# Nanobody variants against a Lactobacillus helix-turn-helix protein

The target is a helix-turn-helix domain-containing protein from Lactobacillus.

Target sequence: MEAVEQANSLVSEAFELVYKDAKSKAPKLKNPMYGYFNKTKASVYLGISRTTFDVWLKKYQIPYTMIDGIRRYAKKDLDKFMEEHKR

Starting nanobody, numbered sequentially along the chain: QVQLVESGGGLVQAGGSLRLSCAASGRLSSDDAMGWFRRAPGKEREFVATITGRDGNTFYTDSVKGRFTISRDHAKNTVSLQMNSLRPEDTAVYYCAASSGYGGRLDEEDVDYWGQGTRVTVSA

Predicted complex (target, then binder):
């Protein structure tokens, strides 16, 4: 448990450093994290597990984009999906 | 729980062939995708091939198209990678991978189960 928490903290710190460096070197880059997710990031965005995401995909047919076999889930489509299932 | 065990790695001369196998212990759904990734010395792990669940669609990284063939035996819960016309650049540790879902090439971040890896060395 403690080793996993230390590893997660180091990974988070490394991502922060890489992000700062990329931002300073390429100010004209589009926001690459906006709009499209892999399954893991889509699940985190929805606040659910990947297992639950798989269940929802089968049950509700969440839209995706596929280019060269790579599947991505648009934030906009995920938002619409959640809106459609509001009570 | 699923455990994945690779076999078939080894040393081979350029132009040669190897066949990797990966046996899954535990239960995989017929909808789960299986595939292979590899890590060359000093490099990040990269995608090699995927075979999807029910549809059996295959995807390959460009550098192996025409040389590698992925196949799957659902009854035995195994996936194989036939590697022909091997090049020194194919030298890597090869990892079996599996993930829940349908369709599409496996994304490394989306992999649910990893094998321990089998080393392939291709000598000039």
């Amino acid at each position: 448990m403690e080793a996993v928490e230390q590893a997660n903290s180091l990974v988070s710190e490394a991502f922060e450093l890489v992000y700062k460096d990329a931002k300073s070197k390429a100010p004209k880059l589009k926001n690459p994290m906006y709009g499209y997710f892999n399954k893991t990031k889509a699940s985190v965005y929805l606040g659910i597990s990947r297992t639950t995401f798989d269940v929802w995909l089968k049950k509700y047919q969440i839209p995706y984009t596929m280019i060269d076999g790579i599947r991505r889930y648009a934030k906009k489509d995920l938002d619409k999906f959640m809106e459609e299932h509001k009570r | 729980q699923v455990q994945l065990v690779e076999s078939g790695g080894g040393l081979v001369q350029a132009g040669g062939s190897l066949r990797l196998s990966c046996a899954a212990s535990g239960r995989l759904s017929s909808d789960d995708a299986m595939g292979w990734f590899r890590r060359a010395p000093g490099k990040e792990r990269e995608f090699v091939a995927t075979i999807t669940g029910r549809d059996g669609n295959t995807f390959y990284t460009d550098s192996v198209k025409g040389r590698f063939t992925i196949s799957r035996d659902h009854a035995k819960n195994t996936v194989s990678l036939q590697m022909n016309s091997l090049r020194p650049e194919d030298t890597a540790v090869y990892y079996c991978a599996a993930s829940s879902g349908y369709g599409g090439r496996l994304d490394e971040e989306d992999v649910d189960y990893w094998g321990q890896g089998t080393r392939v060395t291709v000598s000039a």

All structures and binding effects described here are computed predictions, not measurements.

## Trial 1: E109R

Binder E109, in CDR3, forms a salt bridge with target K41 and hydrogen-bonds to target N38, while its backbone bonds to target T40 and R50. Arginine here is predicted to be severely damaging. The variant has no reliable pose, plausibly because charge reversal turns attraction to K41 into repulsion.

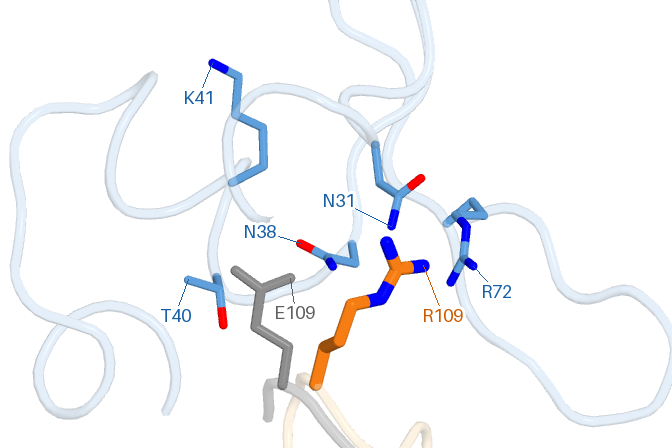
E109R near target N38, T40 and K41, with the old side chain gray, the new one orange and target residues blue. Throughout, dashed lines are the polar contacts of just the one model drawn; only those that persist from model to model count as bonds in the text.

## Trial 2: S99L

Binder S99, in CDR3, only grazes target K39. With leucine, the nanobody is predicted to bind more weakly. Its placement is uncertain, but a larger hydrophobic group may sit poorly beside the charged lysine.

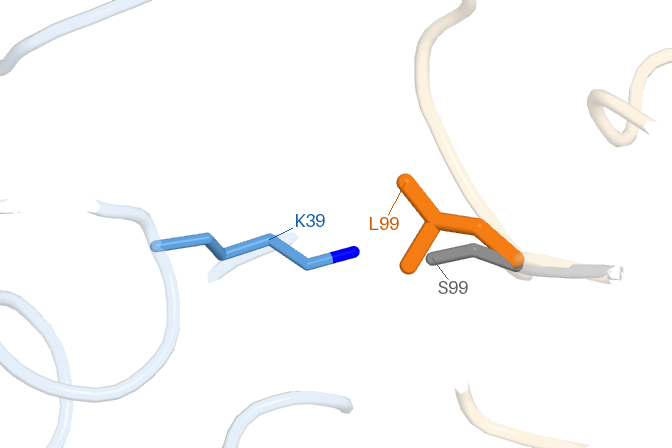
S99L beside target K39, with the variant overlaid on the parent pose.

## Trial 3: R105P

Binder R105, in CDR3, rests against target G69 and I70 and shares a main-chain hydrogen bond with G69. Proline is predicted to be damaging. No dependable pose emerges, but proline lacks an amide hydrogen and restricts the backbone, either of which could upset that pairing.

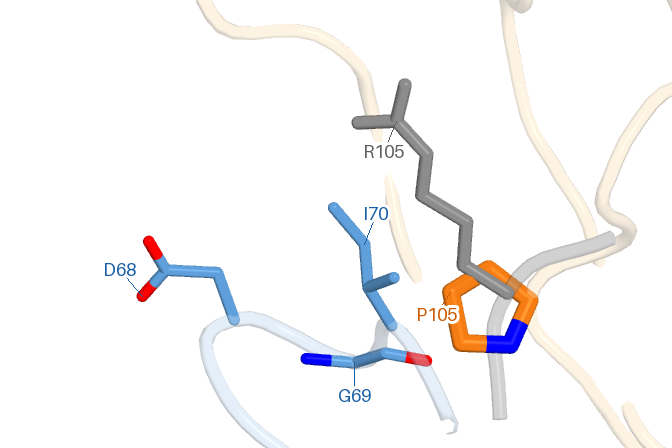
R105P overlaid on the parent pose near target D68, G69 and I70.

## Trial 4: D110T

Binder D110, in CDR3, lies against target N38 and K39 and hydrogen-bonds to the backbone of target K39 and T40, as well as the T40 side chain. The threonine variant is predicted to bind far more weakly. It cannot be placed reliably. Aspartate probably caps the start of a target helix, a job that a neutral, branched side chain may do poorly from this position.

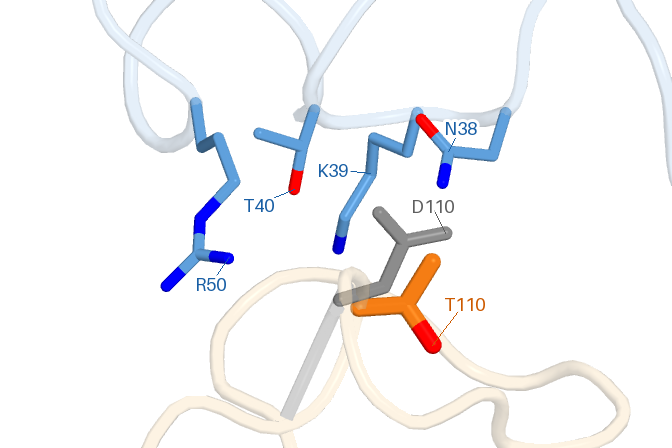
D110T overlaid on the parent pose near target N38, K39, T40 and R50.

## Trial 5: D107L+D110L

Binder D107, in CDR3, touches target N38 and forms a salt bridge with target R72, while binder D110 holds target K39 and T40. Replacing both with leucine is predicted to be highly damaging. The bound arrangement is unresolved. Leucine can supply neither residue's polar bonds, though this trial cannot apportion the loss.

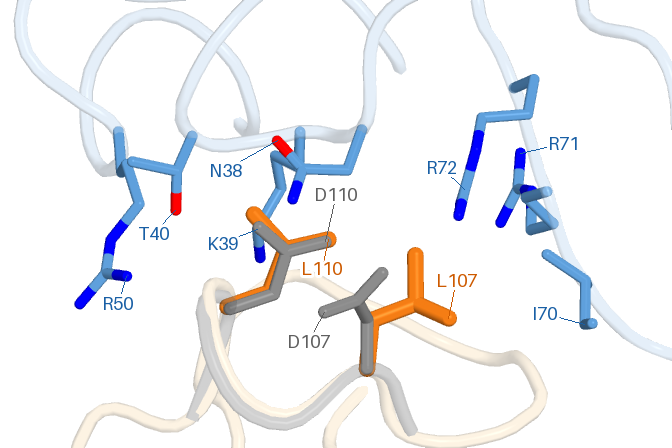
D107L+D110L overlaid on the parent pose near target N38, K39, T40 and R72.

## Trial 6: Y102D+G103Y

In the binder's CDR3, Y102 has no consistent target contact and G103 just brushes target R71. The pair of edits is predicted to be tolerated, with binding about unchanged, and the starting design remains the parent sequence.

The new Y103 lies against target K39, L57 and R71, while binder D102 scarcely reaches R71 and binder D107 loses its packing against target N38. These gains and losses may cancel.

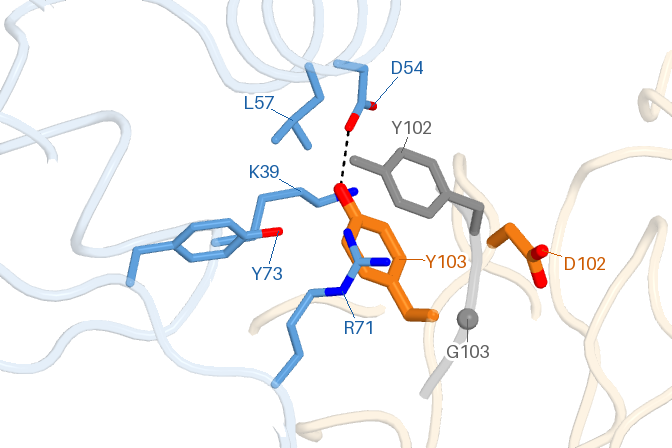
Y102D+G103Y near target K39, L57 and R71, with the parent overlaid on the new pose.

## Trial 7: D110N

This edit swaps the binder carboxylate that bonds to target K39 and T40 for an amide of similar size. Binding is predicted to be much weaker. No credible pose results. Shape alone seems insufficient, and the site probably needs the charge or both accepting oxygens.

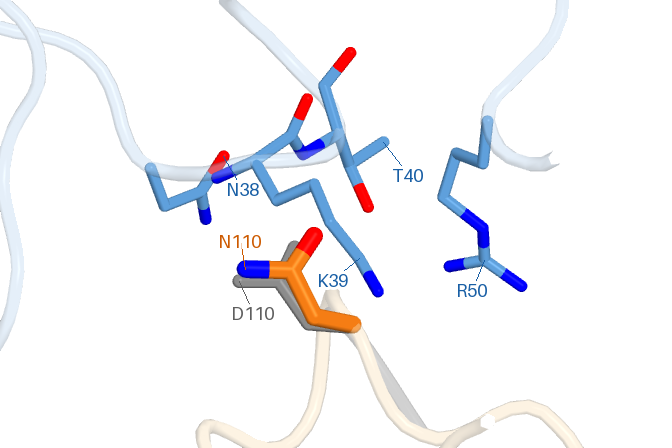
D110N overlaid on the parent pose near target N38, K39, T40 and R50.

## Trial 8: D110E

Here the binder's acid facing target K39 and T40 keeps its charge and grows by one methylene. The edit is predicted to be damaging, though less so than threonine or asparagine. The pose is again uncertain, but the series suggests that both charge and aspartate's short reach matter.

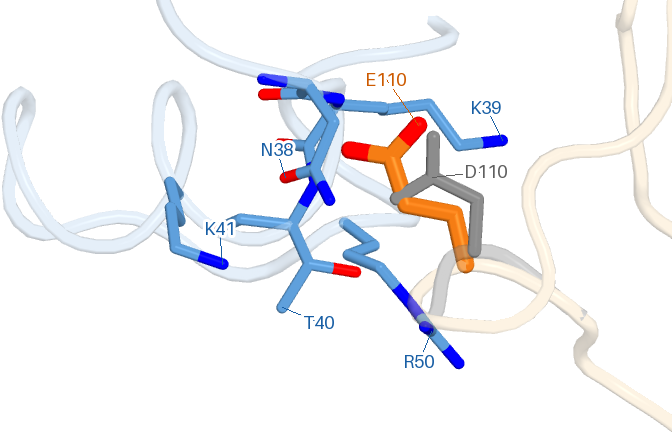
D110E overlaid on the parent pose near target K39, T40, K41 and R50.

## Trial 9: Y102D

Binder Y102, which lacks a stable partner on the target, becomes aspartate while G103 stays in place. This variant is predicted to bind more tightly and becomes the parent sequence.

D102 settles against target K39 and R71, hydrogen-bonds to target Y73, and bonds through its backbone to R71. Target R50 gains a salt bridge with binder D110 and loses its bond to the backbone of binder E109. A small acid probably suits this basic patch, and comparison with trial 6 suggests that tyrosine at 103 cancels the benefit by competing for the same surface.

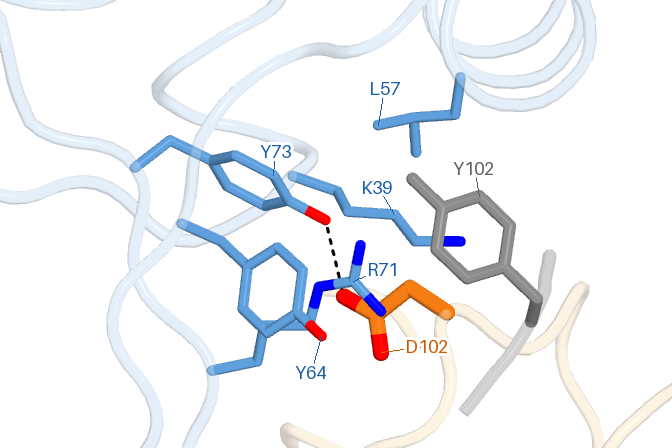
Y102D among target K39, R71 and Y73.

## Trial 10: R105Y

Tyrosine replaces the binder arginine that lies along target G69 and I70 and pairs with the G69 backbone. The variant is predicted to bind more weakly than the parent sequence. Y105 still contacts both residues, but the pose shifts and the main-chain bond disappears, suggesting that packing alone is not enough.

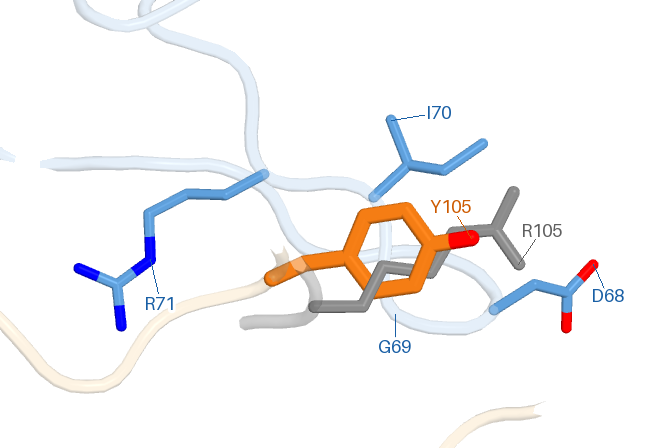
R105Y beside target D68, G69, I70 and R71.

## Trial 11: R105F

Binder R105, with the same contacts to target G69 and I70, becomes phenylalanine. This is predicted to be damaging.

The binder moves, leaving F105 only skimming I70. Binder G104 takes over the backbone bond to G69, binder T52 meets G69, and binder F59 slides from G69 to I70. Binder D102 loses its backbone bond to target R71, and binder E109 its packing against target K41. The new contacts apparently do not repay these losses.

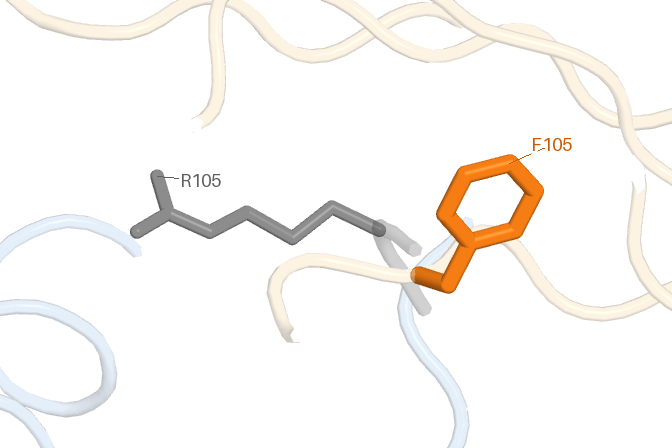
R105F with the parent overlaid on the new pose and no target residue close enough to draw.

## Trial 12: D107N

In the parent sequence, binder D107 touches and hydrogen-bonds to target N38 and forms a salt bridge with target R72. Its neutral counterpart is predicted to be severely damaging. With no trustworthy pose the cause is an inference, but so conservative a change points to the lost charge pairing with R72.

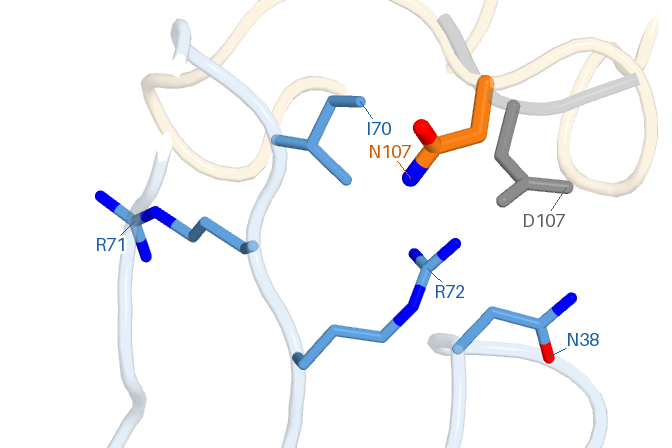
D107N near target N38, I70, R71 and R72.

## Trial 13: R105L

Leucine puts a shorter, branched side chain where binder R105 meets target G69 and I70. The nanobody is predicted to bind far more weakly.

In the altered pose, L105 has no persistent contact. Binder L106 reaches I70, but binder F59 leaves G69 and binder E109 no longer packs against target K41. Tyrosine, phenylalanine and leucine all shift the pose, so arginine may help hold this loop in register.

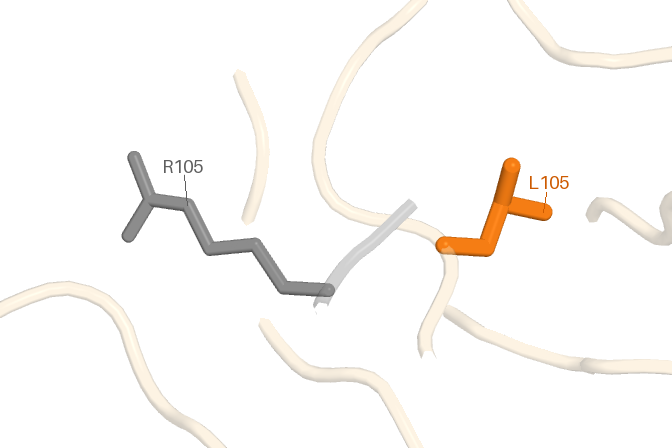
R105L with the parent overlaid on the new pose and no target residue within drawing range.

## Trial 14: S100R

Binder S100, in CDR3, hydrogen-bonds through its backbone to target K39. Arginine is predicted to be advantageous and joins Y102D in the parent sequence.

The pose shifts, and the R100 backbone bonds to target R50 as well as K39. Binder D102 trades its backbone bond to target R71 for a salt bridge, while binder D110 loses its bridge to R50. The gain may come from reseating the loop, since these contacts show no direct role for the new positive charge.

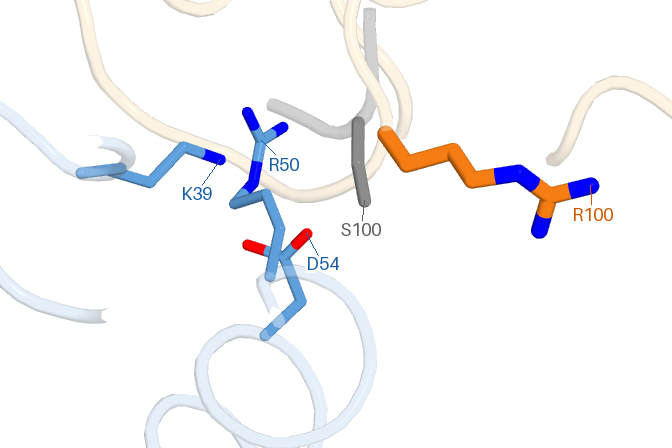
S100R near target K39, R50 and D54.

## Trial 15: G103W

Binder G103 makes only glancing contact with target G69 and R71. The tryptophan variant is predicted to bind more weakly. Its ring lies against target Y64 and R71, but binder R100 loses its backbone bond to target R50. As with tyrosine here, added aromatic contact brings no net benefit, perhaps because glycine lets neighboring residues seat properly.

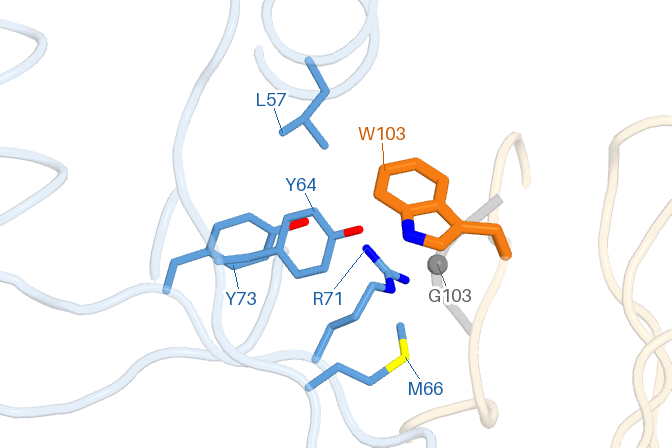
G103W near target Y64, M66 and R71, with the parent overlaid on the new pose.

## Trial 16: S99E+D102Q

In the parent sequence, binder S99 hydrogen-bonds to target R50 and binder D102 forms a salt bridge with target R71. Together, the edits are predicted to be advantageous, and both are kept.

E99 lies against target K39 and forms a salt bridge with it, while Q102 only brushes K39 and R71. Binder D107 gains a hydrogen bond to target N38, binder R100 loses its backbone bond to R50, and binder R54 comes near the like-charged target K58. The K39 bridge may outweigh the lost one, but neither edit is tested alone, so neither can take the credit.

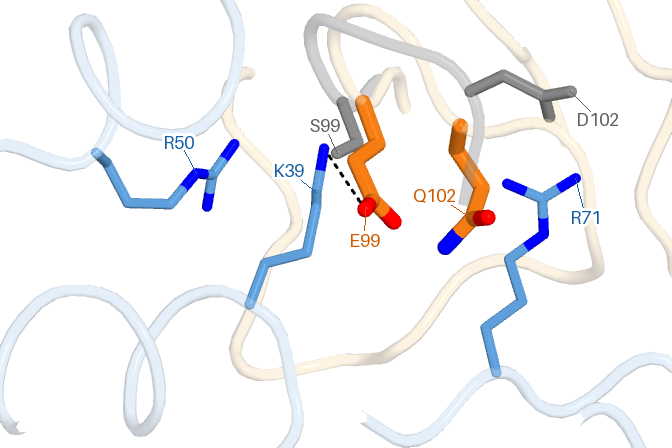
S99E+D102Q near target K39, R50 and R71.

## The design with S99E+S100R+Y102Q

The best design overall comes from trial 16: QVQLVESGGGLVQAGGSLRLSCAASGRLSSDDAMGWFRRAPGKEREFVATITGRDGNTFYTDSVKGRFTISRDHAKNTVSLQMNSLRPEDTAVYYCAAERGQGGRLDEEDVDYWGQGTRVTVSA

It is predicted to bind far more tightly than the start, with a confidently modelled interface.

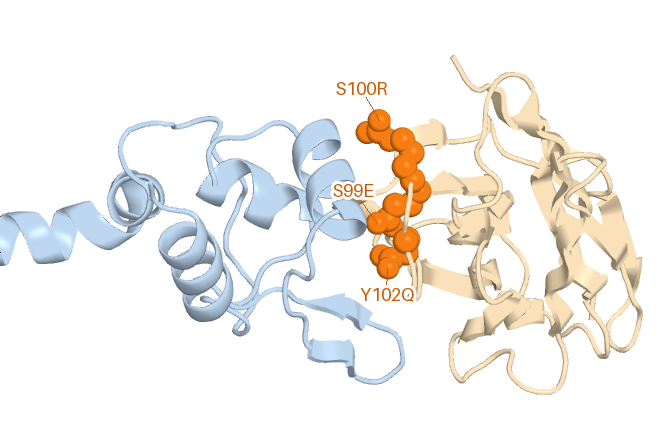
The whole final complex, with the target pale blue, the binder pale orange and side chains that differ from the start as orange spheres.

## What this target wants from a binder

The predictions favor an acidic CDR3 stretch against target N38, K39, T40, K41 and R72. On the binder, that means aspartate at 110 for the K39 and T40 backbone, aspartate at 107 for R72, and glutamate at 109 for K41. Arginine at binder 105, lying along target G69 and I70, outperforms every substitute tried.

They also favor arginine at binder 100 and glycine at 103. Aspartate improves on tyrosine at 102, and glutamate at 99 combined with glutamine at 102 does better still. The final model includes salt bridges from binder D31 to target K58 and from binder D112 to target R50, plus binder F59 against target G69, though no trial tests these positions.

The predictions argue against neutralizing binder D107 or D110, lengthening D110, reversing the charge of E109, or placing leucine at 99. They also disfavor proline or hydrophobic side chains at 105 and large rings at 103, even where a ring adds contact with the target.